Biochemist: The target is NAD(P)H dehydrogenase from Lactobacillales.

Target sequence: MTTTIIYAHPYSKSFNNAILKKVSEKYKSDYRVIDLYKEEFNPVYSSNELSLFKYGETEDDKVEEYQKILKESSKLVFIFPIWWNGMPAILKGFIDKVFKMNFAYVDSPRGVEGLLTNIDSVDIVTSSKSPTWYLKFFSGNAIQKVFIKSTLKQAGIKNASWKNFGSIKKSTKKQREKFLKNL

Starting minibinder: DDDDDDADDFSPEVIAEHAAHFSPAELKKMAKVLKKYAGPYDLDGIRALEAKSGNPSLSYLLELLEADR

Computed backbone of the complex, before any changes:
């Protein structure tokens, strides 16, 4: 059983980095980290890369590496800040370029069939300027509805959960420590 | 007691900040969210902020929170 952490934050001194450290301690030495900013992942499709989409193939060595890592993983943990009610562009590019047809899903006459059935669960741990209630009830609940229900589930991942630390700029050290403790 | 996580920020300041820009329909929804999901929210704090600002959206939210529905 191997846990893969997909981490997307540009600052090493962010609360998201504190989340990364706490999650890493939970899995001790049985995990790996894809640090998208540190690895300088290119989130942009070229026309040639896009032509490979339906084959699940890639000319991008990082995409090839990430696909191999995901196939070896039984659990994913996504760690990122909520920007504009969703994920940062670099993480969206990870999903766009890694979750290709014939890798993450196939088309069938009955719709999309997910292929990432080796991944038993996904934890999504985020932070936001807005309170969590606002994201859930007034801002479309995009992590739950778009990422979990409409992306991960279609890729064959049936068990996902989301935990968000809201109102981060107004937060206290005690609130941040309590959140980390409960991870 | 308090075994549940303080998962969210329902402080009067955050409520007032968001409520100030909400439509009446959004304020009705906010009142429902506060009553159902916030646990014990600080109604007196919200009243104090309304009294200080005089903001009509906050006044309407208080009316909704204090009504028998």
């Amino acid at each position: 059983m191997t846990t893969t952490i997909i981490y997307a934050h540009p600052y090493s001194k962010s609360f998201n980095n504190a989340i990364l450290k706490k999650v890493s301690e939970k899995y001790k030495s049985d995990y790996r980290v894809i640090d998208l900013y540190k690895e300088e992942f290119n989130p942009v499709y070229s026309s040639n890369e896009l032509s490979l989409f339906k084959y699940g193939e890639t000319e991008d060595d990082k995409v090839e590496e990430y696909q191999k890592i995901l196939k070896e993983s039984s659990k994913l943990v996504f760690i990122f800040p909520i920007w504009w009610n969703g994920m940062p562009a670099i993480l969206k590019g990870f999903i766009d370029k890694v979750f290709k047809m014939n890798f993450a899903y196939v088309d069938s006459p009955r719709g999309v069939e997910g292929l990432l059935t080796n991944i038993d669960s996904v934890d999504i741990v985020t932070s936001s300027k807005s309170p969590t209630w606002y994201l859930k009830f007034f801002s479309g609940n995009a992590i739950q509805k778009v990422f979990i229900k409409s992306t991960l589930k279609q890729a064959g991942i049936k068990n996902a959960s989301w935990k968000n630390f809201g109102s981060i700029k107004k937060s206290t050290k005690k609130q941040r420590e309590k959140f980390l403790k409960n991870l | 007691d308090d075994d549940d996580d303080d998962a969210d920020d329902f402080s009067p300041e955050v409520i007032a900040e968001h409520a100030a820009h909400f439509s009446p329909a959004e304020l009705k929804k906010m009142a429902k969210v506060l009553k159902k999901y916030a646990g014990p929210y600080d109604l007196d704090g919200i009243r104090a902020l309304e009294a200080k600002s005089g903001n009509p959206s906050l006044s309407y939210l208080l009316e909704l929170l204090e009504a028998d529905r």

Structural biologist: All structures and effects on binding here are computed predictions, not measurements.

Biochemist: Do the binder substitutions E to I at position 17 and E to T at position 26 impair binding?

Structural biologist: Yes, predicted binding is severely impaired. In the starting design, our template until something beats it, E17 forms a salt bridge with target K170, while E26 grazes target F138. The variant has no reliable placement. Isoleucine cannot keep that charge pair, a plausible cause, though neither substitution is tested alone.

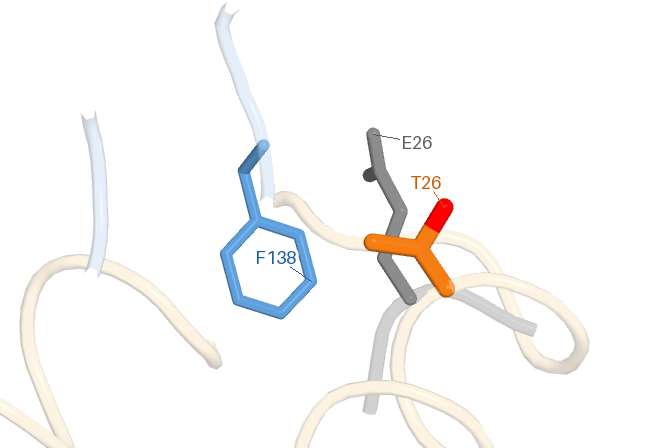
E to T at position 26 near target F138, with the old side chain gray, the new one orange and target residues blue. Only one of the repeated predictions is pictured each time, with dashes for its possible hydrogen bonds; the text counts only contacts that most of the models share.

Biochemist: After D to E at position 5 and F to L at position 10, how well does the binder bind?

Structural biologist: About as well as before, by prediction, so the template stays. These loop positions lose their links to target K163 and N182 and most of their contact with target W133. The binder shifts, and new contacts from its D8 and D9 may compensate.

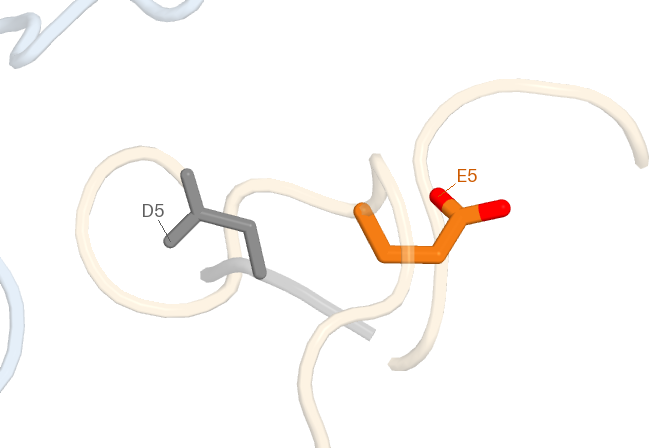
D to E at position 5, with the old binder overlaid on the new pose and no target residue close enough to draw.

Biochemist: Do F to R at position 22 and K to R at position 29 give the target a stronger partner?

Structural biologist: No, a much weaker one is predicted, with no dependable pose. The template's loop residue F22 rests against target Y134 and F138. Its K29, in helix 2, lies against target F137 and F138 and hydrogen-bonds to the F137 backbone. Replacing a ring with a charge probably suits this aromatic patch poorly.

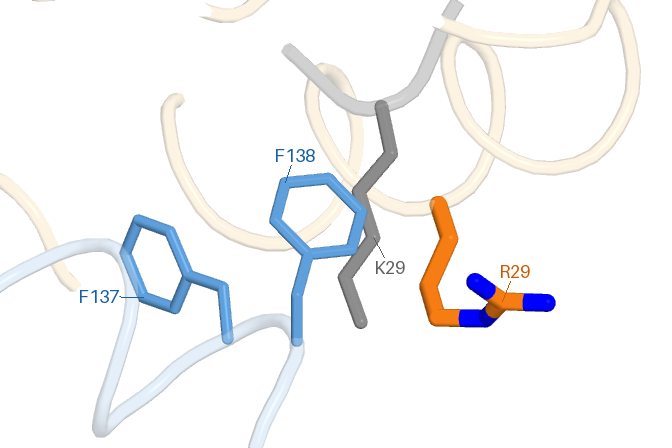
K to R at position 29, beside target F137 and F138.

Biochemist: With F to E at position 22 and K to E at position 29 instead, does the binder hold on more firmly?

Structural biologist: No, far less firmly in the prediction, again without a convincing placement. Both charges fare badly, suggesting that the trouble lies in losing the original side chains' fit against the target's rings.

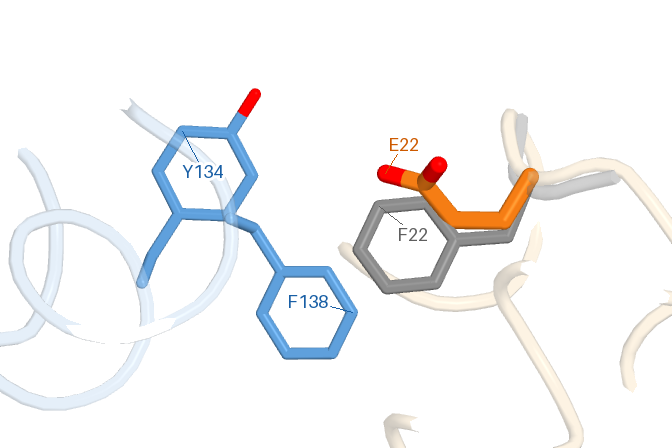
F to E at position 22, overlaid on the earlier pose beside target Y134 and F138.

Biochemist: Do D to E at position 9 and V to L at position 14 make this a weaker binder?

Structural biologist: No, predicted binding is essentially unchanged, and neither is kept. Loop residue 9 trades target S167 for P131, T132 and G166, while residue 14, in helix 1, moves from target P131 to S167. The pose shifts and binder D8 loses hydrogen bonds, so gains and losses may cancel.

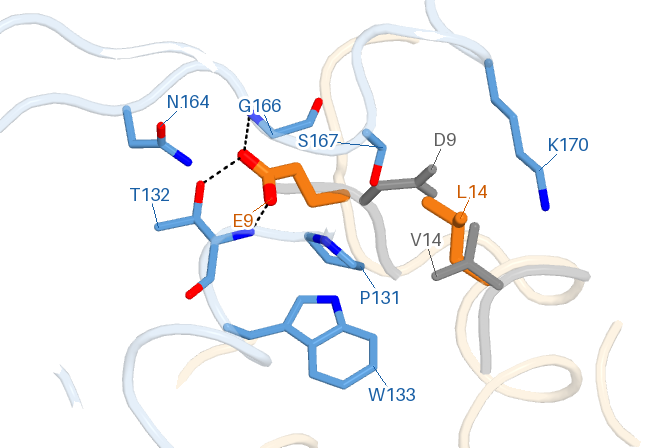
D to E at position 9 and V to L at position 14, near target P131, T132, G166 and S167.

Biochemist: Do V to W at position 14 and V to F at position 33 sacrifice binding strength?

Structural biologist: Yes, much of the predicted strength is lost, and no trustworthy pose emerges. The template's valines sit against target P131 and F137, respectively. Large rings may overcrowd either site.

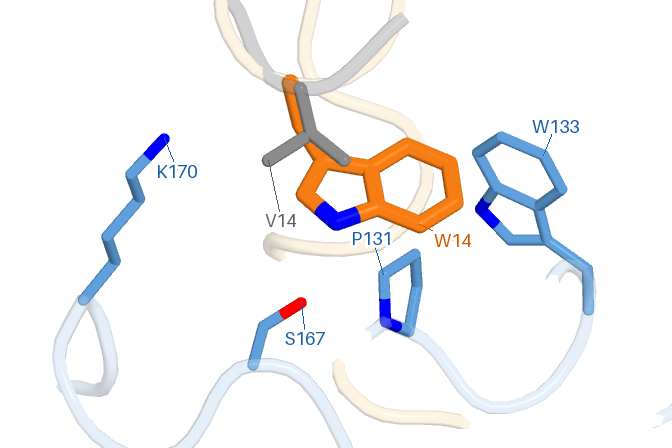
V to W at position 14, overlaid on the earlier pose near target P131, W133, S167 and K170.

Biochemist: Do D to H at position 8 and M to L at position 30 impair binding?

Structural biologist: No, they improve predicted binding, and this variant becomes the template. Where D8 contacts target T132 and W133, H8 lies against target F165 and Q175 and hydrogen-bonds to the G166 backbone. Binder D9 takes over bonding to T132. In helix 2, L30 keeps methionine's contact with target W133. The rearranged loop may explain the gain, but leucine could contribute.

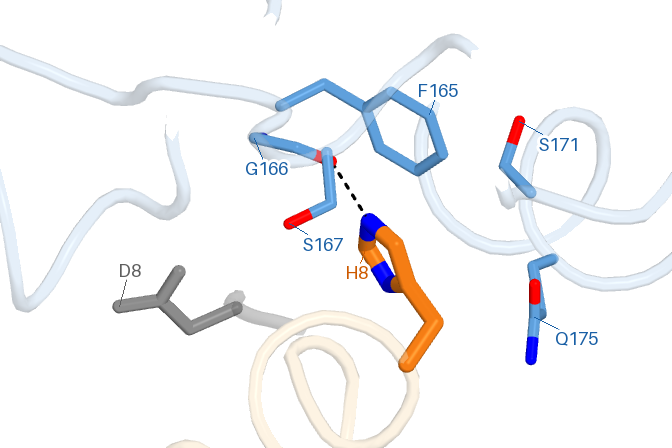
D to H at position 8 near target F165, G166 and Q175, with the old binder overlaid on the new pose.

Biochemist: After D to H at position 5 and H to F at position 8, how well does it bind?

Structural biologist: Far less well than the template, the prediction says. Position 5 loses its salt bridge to target K163, and neither new residue keeps a consistent contact. Phenylalanine lacks histidine's hydrogen-bonding nitrogens, which may matter beside target G166.

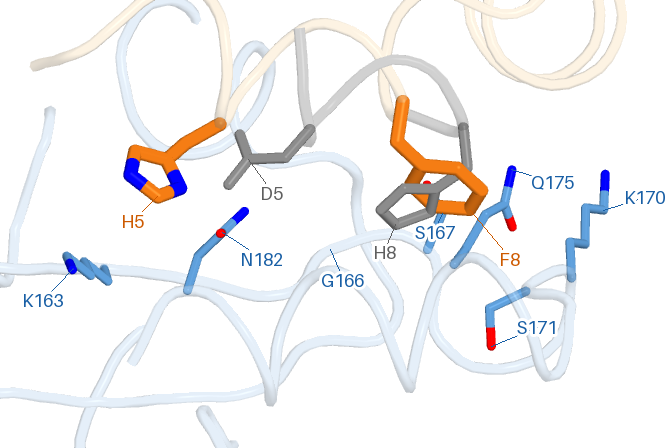
H to F at position 8 and D to H at position 5, near target K163, G166 and Q175.

Biochemist: Do F to M at position 10 and G to P at position 39 make a stronger partner?

Structural biologist: No, a weaker one is predicted. M10 still meets target W133, and loop position 39 has no lasting target contact either way. Binder D5 loses its bridge to target K163, but the contacts don't clearly explain the decline.

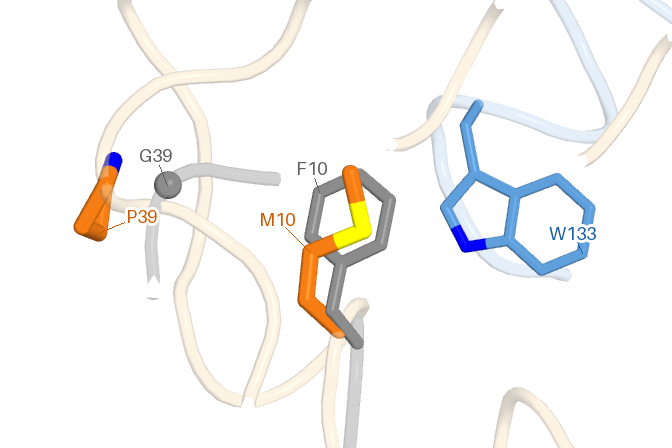
F to M at position 10 and G to P at position 39, with target W133.

Biochemist: With D to N at position 5 and F to K at position 22, is the hold firmer?

Structural biologist: No, the modelled hold is much looser. N5 gives up the bridge to target K163 and only brushes K178, F179 and N182. Whereas F22 nestles among target W133, Y134 and F138, K22 merely skims Y134. Again, the patch seems to prefer a ring to a charge.

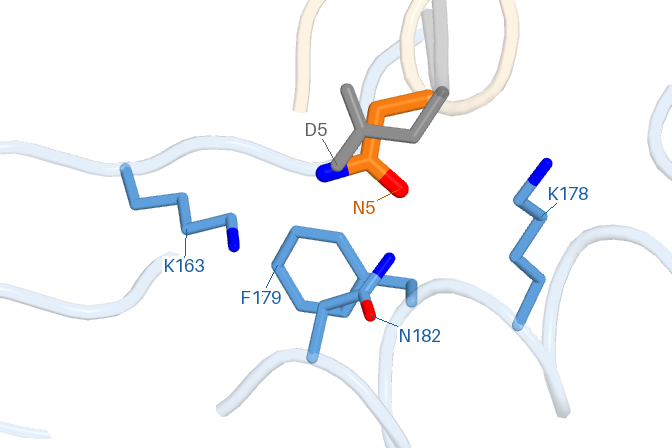
D to N at position 5, near target K163, K178, F179 and N182.

Biochemist: Do V to I at position 14 and H to Y at position 18 weaken the binder?

Structural biologist: No, it is predicted to be stronger, and both join the template. These helix 1 positions keep their target partners: P131 and K170 for I14, and P131, W133 and Y134 for Y18. Binder D5 and H8 add contacts with target F179 and G166, respectively. Modestly larger side chains may fill the same space more snugly.

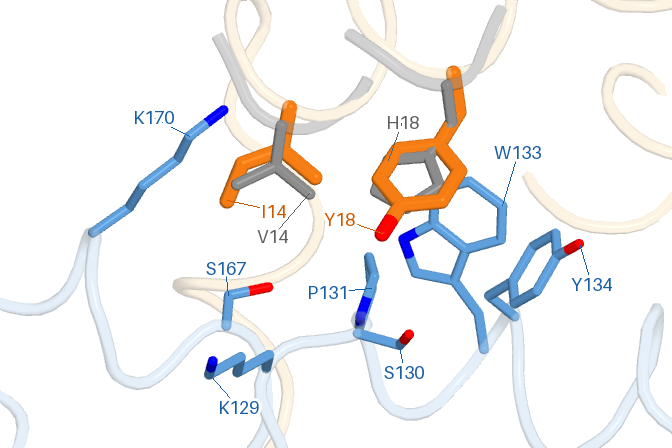
H to Y at position 18 and V to I at position 14, near target P131, W133, Y134 and K170.

Biochemist: Do D to E at position 9 and L to I at position 34 sacrifice strength?

Structural biologist: No, computed strength improves, and both are carried forward. E9 drops a hydrogen bond to target S167 but gains one to the G166 backbone, plus packing against T132. Binder H8 picks up target S171, while D5 leaves target K163, F179 and N182. Position 34, in helix 2, stays off the interface. Glutamate's reach may help, but its earlier pairing gives no gain, so context or I34 may matter.

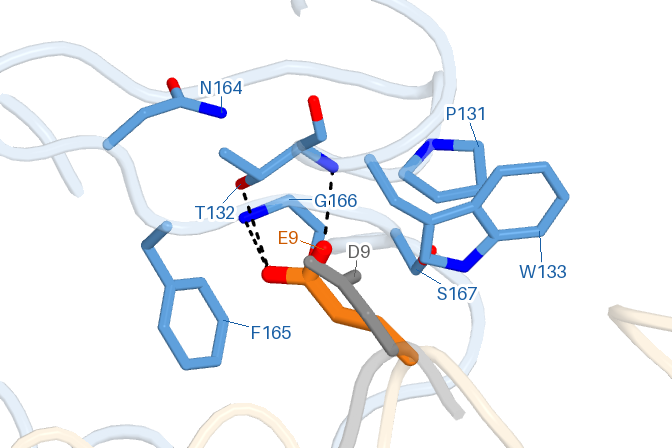
D to E at position 9, near target P131, T132, W133 and G166.

Biochemist: Do V to I at position 33 and L to Q at position 49 impair binding?

Structural biologist: No, predicted binding is left intact, and the template stands. I33 keeps target F137 and, along with binder E26, gains F138, without evident benefit. Position 49, in helix 3, makes no regular target contact with either side chain.

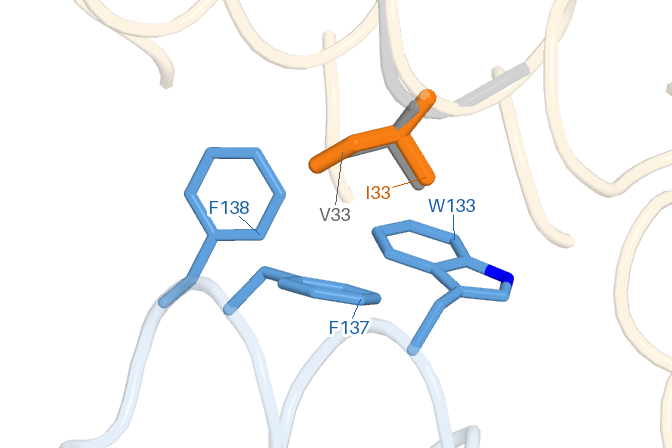
V to I at position 33, near target W133, F137 and F138.

Biochemist: After K to A at position 29 and V to L at position 33, how well does it bind?

Structural biologist: It is expected to bind less well. A29 still touches target F138 but loses lysine's packing and hydrogen bond with F137, and binder Y37 leaves that ring too. L33 adds target W133 to its F137 contact, and binder Y18 bonds to target S130, but these gains apparently cannot offset the losses.

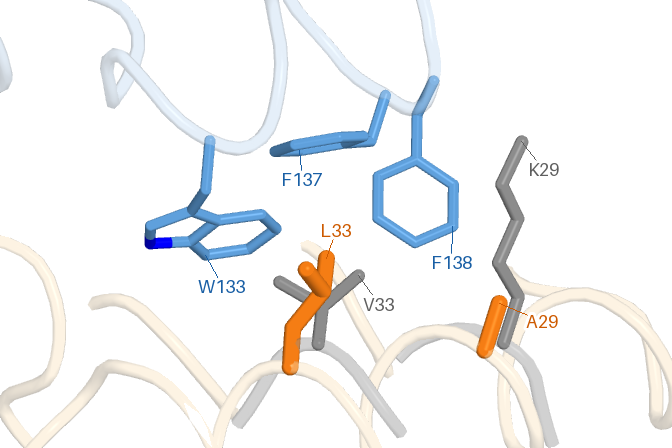
V to L at position 33 and K to A at position 29, near target W133, F137 and F138.

Biochemist: Do D to A at position 5 and A to H at position 31 give the target a stronger partner?

Structural biologist: No, an equivalent one is predicted, so neither is kept. Alanine removes the template's salt bridge from D5 to target K178, suggesting that it is dispensable. Position 31, in helix 2, has no persistent target contact before or after.

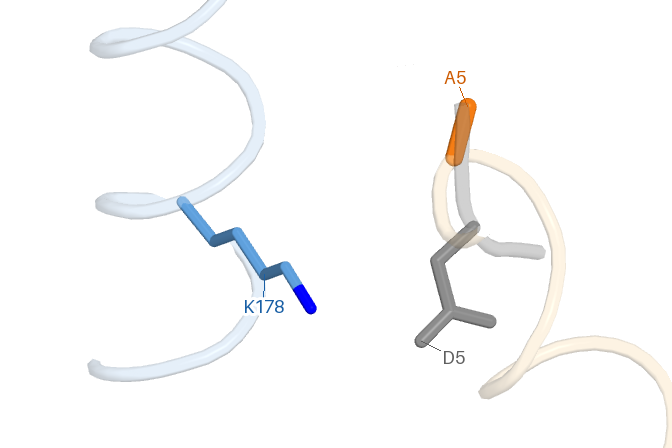
D to A at position 5, near target K178.

Biochemist: Which design is best overall?

Structural biologist: The one carrying H8, E9, I14, Y18, L30 and I34. It is predicted to bind far better than the start, with a confidently modelled interface.

Its sequence: DDDDDDAHEFSPEIIAEYAAHFSPAELKKLAKVIKKYAGPYDLDGIRALEAKSGNPSLSYLLELLEADR

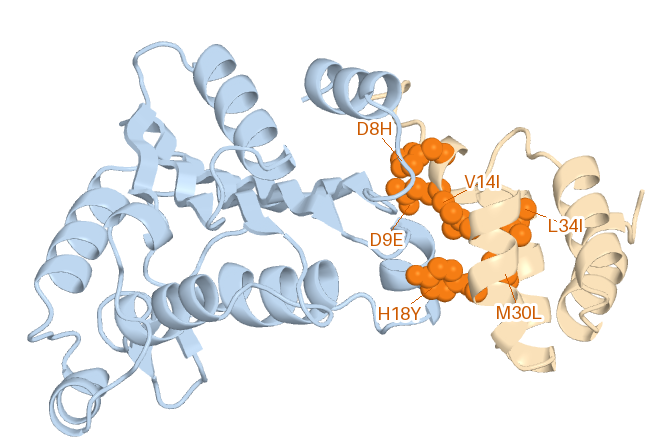
The final complex, with the target pale blue, the binder pale orange and side chains that differ from the start as orange spheres.

Biochemist: What does this target want from a binder?

Structural biologist: The predictions favor hydrophobic cover for target P131, W133, Y134, F137 and F138. The binder supplies rings at positions 10, 18, 22 and 37, and moderately sized aliphatic side chains at 14, 30 and 33. They also favor polar partners around that patch: histidine at 8 and glutamate at 9 for the target backbone at G166, glutamate at 17 for target K170, and lysine at 29 for the backbone of target F137. Position 5 need not form a salt bridge.

Because the substitutions come in pairs, individual preferences remain inferences. With that caution, the predictions favor avoiding a charge at 22, bulky rings at 14 and 33 together, phenylalanine at 8, and the loss of binder E17 or K29.